Editing a minibinder against a PIN domain-containing protein

The starting design is an 81-residue helical minibinder that lies against its target, a PIN domain-containing protein from Myxococcia, with its first, third and fourth helices. All the structures and outcomes described here are computed predictions, and none comes from an experiment.

Target sequence: MSRYVVDTDVLANVQRAGHALTLRELGTLPVVITDTVWDELTVGASLAGAPERLVQEAEAMLKAIAGAPTVLVPQSLEAQTLVQLQLPPVTEGMGEHSVIAYACHHPDATAILHDRRALHRGIEELRGRVLSLHGFLDVLRREYGLAPKAAHQISEWYCVRNKPQRRPLWW

Starting design: MTKKKKIKLAKKIVDMLEEEEKKKGKKGLKKDVKKLRKAYDKMEKNPEFAVEFLIMLYKMSKKGYDEETDEILDNALYNFA

In silico complex, binder last:
């Protein structure tokens, strides 16, 4: 059974696009949210000044789709790989690296990565077991009941905010 | 994305890059676009070679050529992955 290990920025974009409830309503998905990514969206957001309402919204979304965070156990292969990925020179975040580290040791997992450098690093480490935000939205639309309009809105919100030239070529 | 749609997207990406290459005439870009076309041809015959196409896109995106070409590559990689 295929699983999707999802980076912080992907989930943050869904939430910021106003679609946290949309994702929550899909229910349990075959996704892995590492403890690093979970913390970045909850505790980390709170520490960065996010309103309590948004932190609670993120936590409800994460609980609905994944149930609980997946802990990268100290001294595990995943944790060791995470340490290696964090060695200089490093420009990517710890959440992204936890996703790649998990997928390195779980061949049934596909990493869902958003940032250009994260996507490049994911391809280096995982070859074909990588999807972008757009790739993930397509999976959710085709296989897990995400409405096409919602997929388009999330993608458009991202493109307007970050890179208008990254508009989808195929939906 | 279905296998058929990925093949259509890959063709669109190669066509766009071939057009850019013709405008610029750069030797390095010409060689790499030919390699990308070959990867597409393999993928069209056997969709399992989609990963080879992805890797070629990644290598081109990492290498870099010029602003216009690199924006096409960035958009292509992001949409294909």

The binder's first helix rests by the target's L169 and W170, and its third runs past the target's H120, I123 and R127. The fourth reaches a more polar patch that includes the target's H114, S132, Q165 and R166. Below, residues numbered up to 81 belong to the binder, and higher numbers belong to the target.

Does the L77F mutant show enhanced predicted affinity over the starting design? No, it is diminished. L77, on the fourth helix, sits against the target's I123. Phenylalanine keeps that contact and adds L119 and H120, so touching more of the target is not enough. The rigid ring may fit this space less comfortably than leucine, which stays.

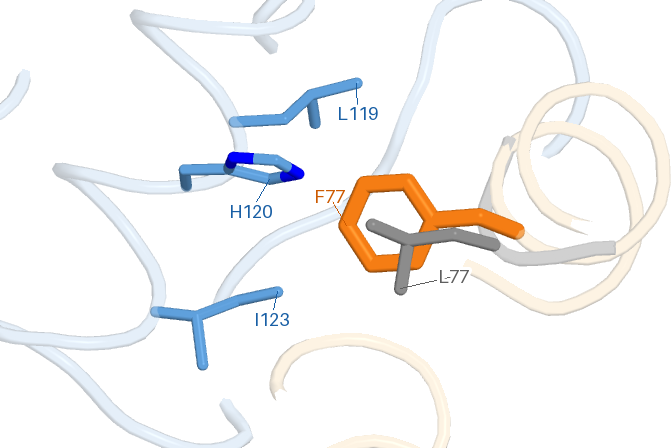
L77F beside the target's L119, H120 and I123, with the old side chain in gray, the new one in orange and target residues in blue. Dashes in these pictures mark polar contacts in a single prediction; the description keeps to bonds found in a majority of the models.

Is A81R tolerated without loss of predicted affinity? No, the loss is large. A81 ends the binder chain, and its backbone hydrogen-bonds to the target's S132. The mutant cannot be placed reliably on the target, so its contacts are unknown. Perhaps a long, charged side chain keeps the chain end from settling.

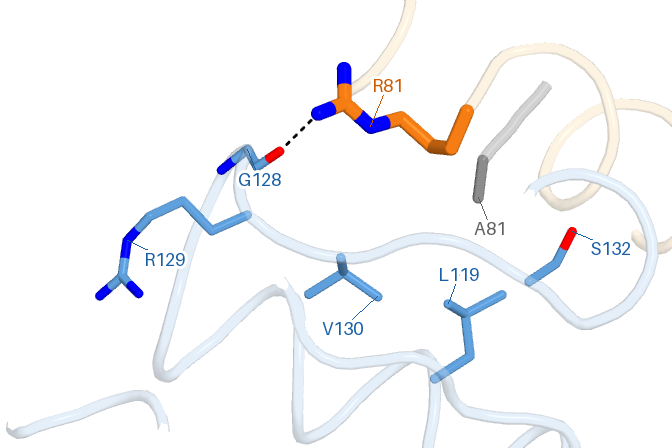
A81R with the target's L119, V130 and S132.

Is the L54I mutant predicted to bind the target more strongly? No, it appears to bind far more weakly. At this third-helix position, both leucine and isoleucine meet the target's I123, so the contacts do not explain the drop. Isoleucine branches closer to the backbone, which may suit the helix or its packing poorly.

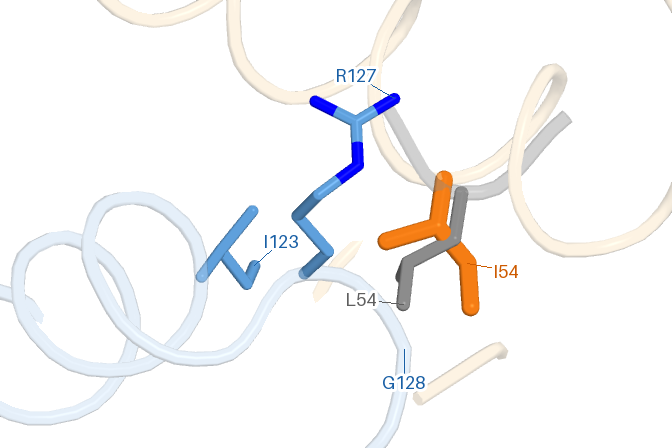
L54I near the target's I123, R127 and G128.

Does L54M enhance computed affinity over the best design so far? No, the two are comparable. Methionine trades leucine's contact with the target's I123 for one with V130. A flexible, nonpolar side chain seems able to find equivalent packing nearby, but without a gain the edit is not kept.

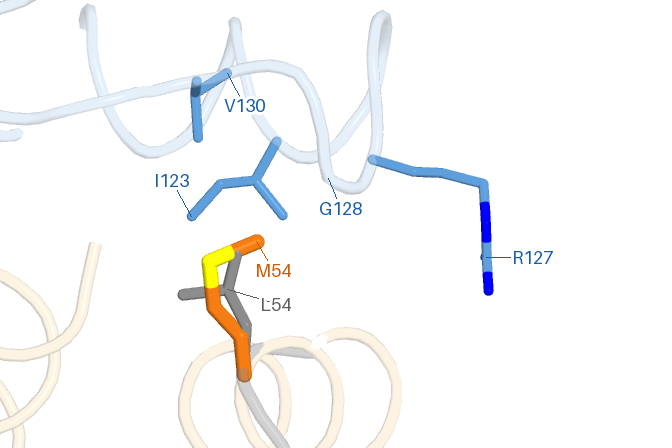
L54M among the target's I123, R127, G128 and V130.

Can the binder take M1Q without losing predicted affinity? Yes, it is about unchanged. M1, at the start of the chain, leans on the target's W170 and makes a backbone hydrogen bond to D138. Glutamine only grazes D138, V139 and R142. Meanwhile the binder's K5 gains a salt bridge to D138 but comes near the similarly charged R142. These changes may cancel out, and M1 stays.

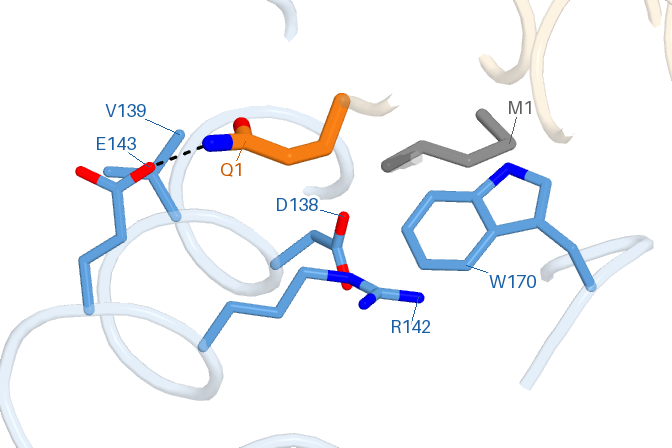
M1Q with the target's D138, V139, R142 and W170.

Is the L54F mutant expected to bind more tightly? No, it appears comparable and is set aside. Phenylalanine preserves leucine's contact with the target's I123 and also reaches G128. There seems to be room for a larger nonpolar group here, though no reward for it.

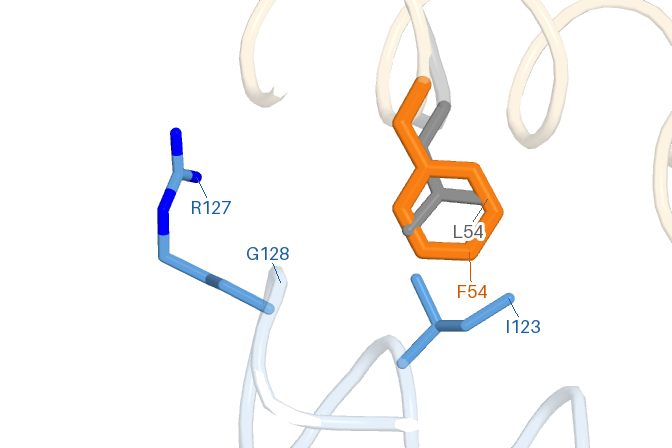
L54F beside the target's I123, R127 and G128.

Does the L77D mutant show higher modelled affinity than the best design so far? No, it is greatly diminished. Leucine lies against the target's I123, whereas the aspartate mutant has no trustworthy bound arrangement. A likely reason is the cost of pulling a charged group out of water and into nonpolar surroundings.

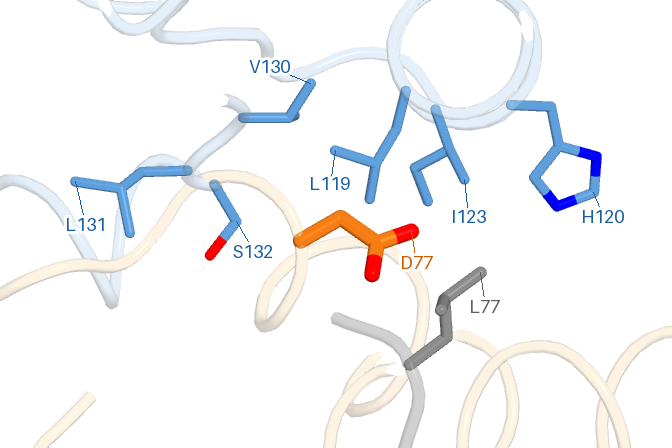
L77D laid onto the earlier design's pose, with the target's L119, H120, I123 and V130.

Is Y58F tolerated with its predicted affinity intact? Yes, with no real change. Y58, on the third helix, rests on the target's H120 and I123, and phenylalanine touches both of these plus E124. The tyrosine hydroxyl therefore seems dispensable, although the edit is not carried forward.

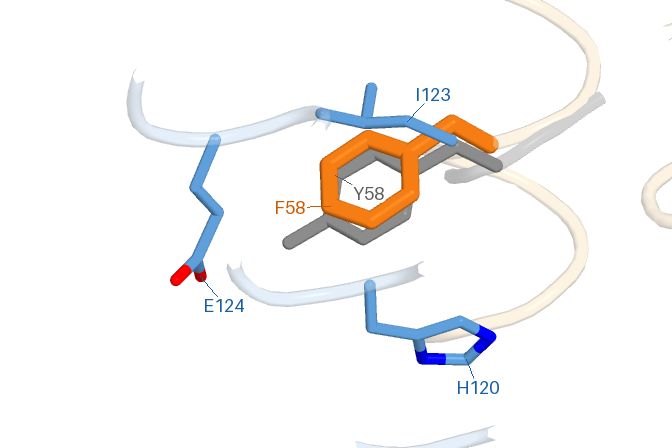
Y58F next to the target's H120, I123 and E124.

Is the L54A mutant predicted to hold the target more strongly? No, it appears to bind much more weakly. Leucine reaches the target's I123, but with alanine no dependable complex emerges. Taken with the other edits here, this suggests that position 54 needs nonpolar bulk without a branch next to the backbone.

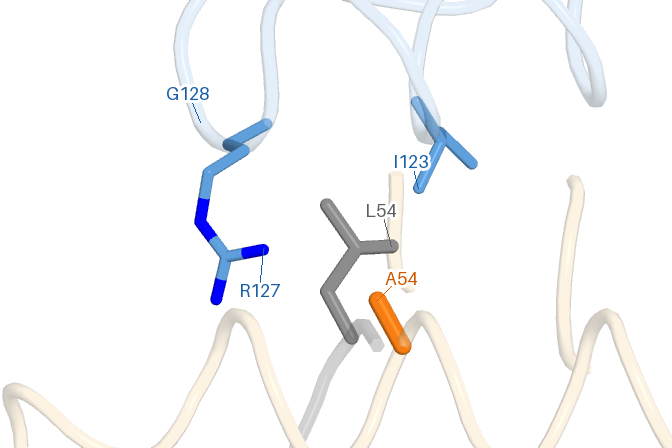
L54A with the target's I123, R127 and G128.

Does L9K raise computed affinity above that of the best design so far? No, it is comparable. L9, on the first helix, touches the target's L169 and W170. Lysine keeps only W170, and the binder's M1 loses its hold on D138 and W170. This part of the interface seems forgiving, and leucine is retained.

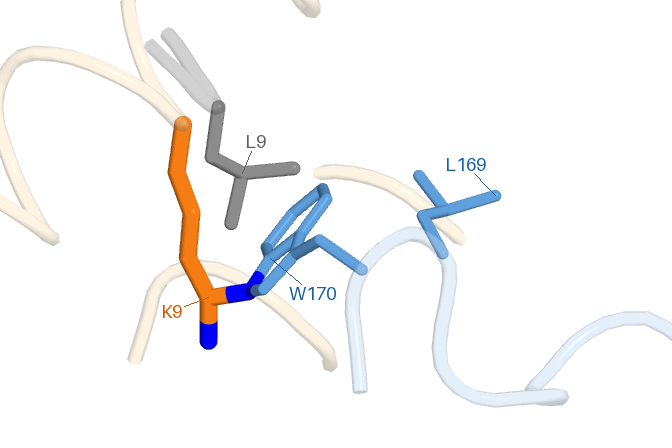
L9K beside the target's L169 and W170.

Can L77A be made without a cost in predicted affinity? No, the cost is large. Alanine gives up leucine's contact with the target's I123 and merely brushes L119. Since phenylalanine and aspartate also fare worse, a medium-sized nonpolar side chain seems the best fit.

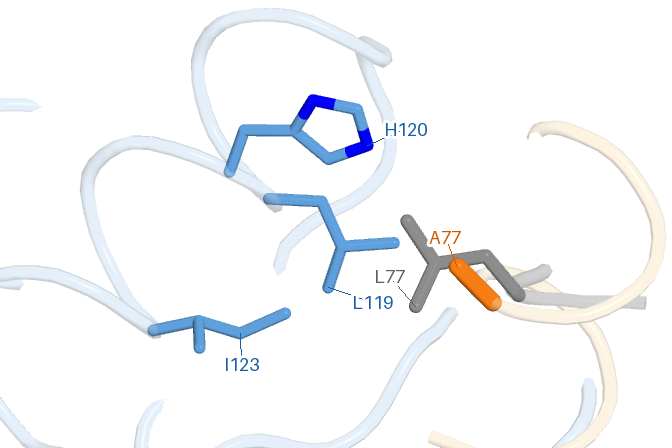
L77A near the target's L119, H120 and I123.

Is the Y78K mutant expected to bind more strongly? No, it appears far weaker. Y78, on the fourth helix, nestles among the target's H114, S132, H134 and R166, hydrogen-bonding to H114 through its side chain and to S132 through its backbone. The lysine mutant cannot be positioned with any certainty. Lysine probably fails to replace the flat ring, and its positive charge may be unwelcome beside R166.

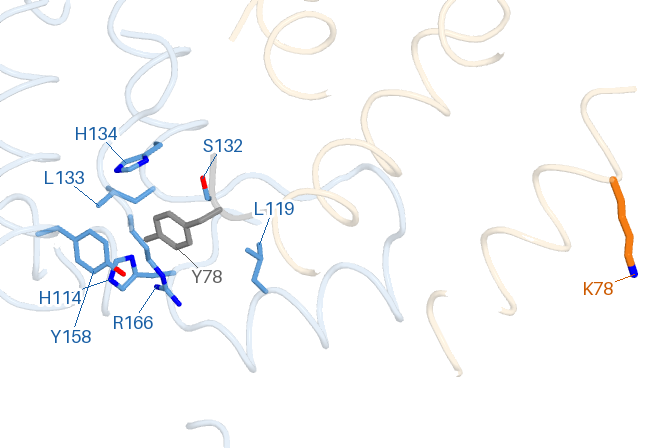
Y78K laid onto the earlier design's pose, with the target's H114, S132, H134 and R166.

Does the D74S mutant show enhanced affinity in the prediction? No, it is diminished. D74, also on the fourth helix, forms salt bridges with the target's R116 and R166, while serine manages only a hydrogen bond to R116. The binder's E71 gains a hydrogen bond to Q165, but this apparently does not make up for the lost charge pairing.

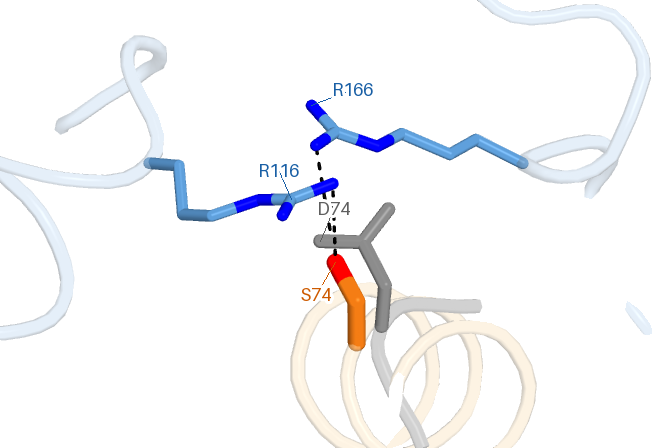
D74S with the target's R116 and R166.

Is M43Q tolerated without loss of predicted affinity? Yes, and it even improves. Position 43 lies in a binder loop, where neither methionine nor glutamine makes lasting contact with the target, so the contacts offer no explanation. A polar side chain may simply suit the loop better. This mutant replaces the starting design as the best design so far.

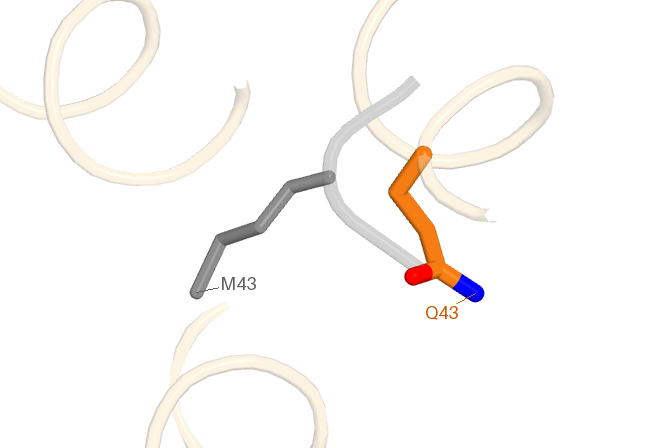
M43Q, with no target residue close enough to be drawn.

Is adding A81E predicted to strengthen binding? No, binding appears much weaker. In the M43Q design, A81 touches the target's L119 and keeps its backbone hydrogen bond to S132. With glutamate, no reliable placement is found. Both charges fare badly here, which suggests a site suited to something small and uncharged.

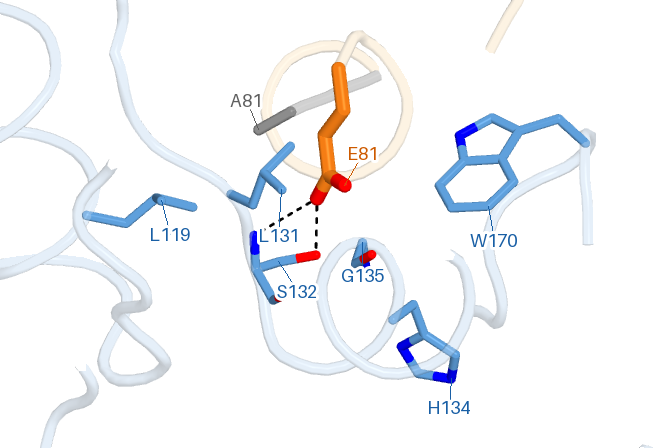
A81E among the target's L119, S132, H134 and W170.

Does F49S enhance modelled affinity over the best design so far? No, it is comparable. Position 49 is on the third helix, but neither phenylalanine nor serine engages the target consistently, which may be why so large a chemical change matters so little. The edit is dropped.

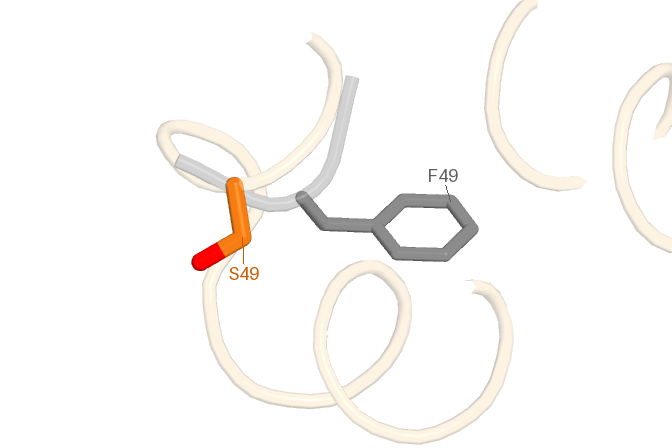
F49S, with no target residue near enough to be shown.

Can the binder take Y58A without losing computed affinity? Yes, and affinity is even predicted to improve. Alanine still meets the target's I123 but gives up tyrosine's contact with H120. The binder's S61 now settles against H120, while L77 loses its contact with I123. Since phenylalanine makes little difference here, removing the ring may be what lets the third helix seat better. The edit is kept.

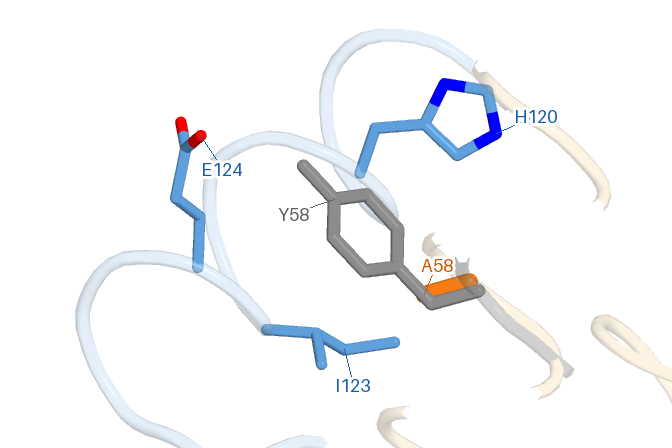
Y58A beside the target's H120, I123 and E124.

The best design overall carries M43Q and Y58A. It is predicted to bind far better than the starting design, and its interface is modelled with confidence.

Final design: MTKKKKIKLAKKIVDMLEEEEKKKGKKGLKKDVKKLRKAYDKQEKNPEFAVEFLIMLAKMSKKGYDEETDEILDNALYNFA

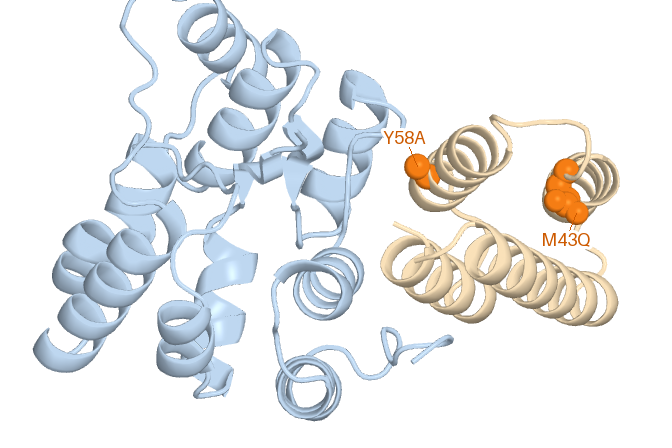
The final complex, with the target in pale blue, the binder in pale orange and the side chains changed by M43Q and Y58A as orange spheres.

Against this target, the predictions favor a binder anchored by its third and fourth helices. On the fourth, they favor tyrosine at 78, among the target's H114, S132 and H134, and a negative charge at 74, near R166. The binder's N75 and N79 add hydrogen bonds to the target's backbone, and on the third helix K62 forms a salt bridge with E124, though no mutant tests these residues.

Around the target's I123, the predictions favor nonpolar side chains of carefully matched size: leucine, methionine or phenylalanine at 54, alanine over an aromatic ring at 58, and leucine at 77, although that residue no longer touches I123 in the final design. They also prefer alanine at the chain end and, away from the interface, glutamine at 43. Positions 1, 9 and 49 tolerate the polar edits tried. The changes to avoid are a charge at 77 or 81, alanine at 54 or 77, isoleucine at 54, phenylalanine at 77, lysine at 78 and serine in place of the aspartate at 74.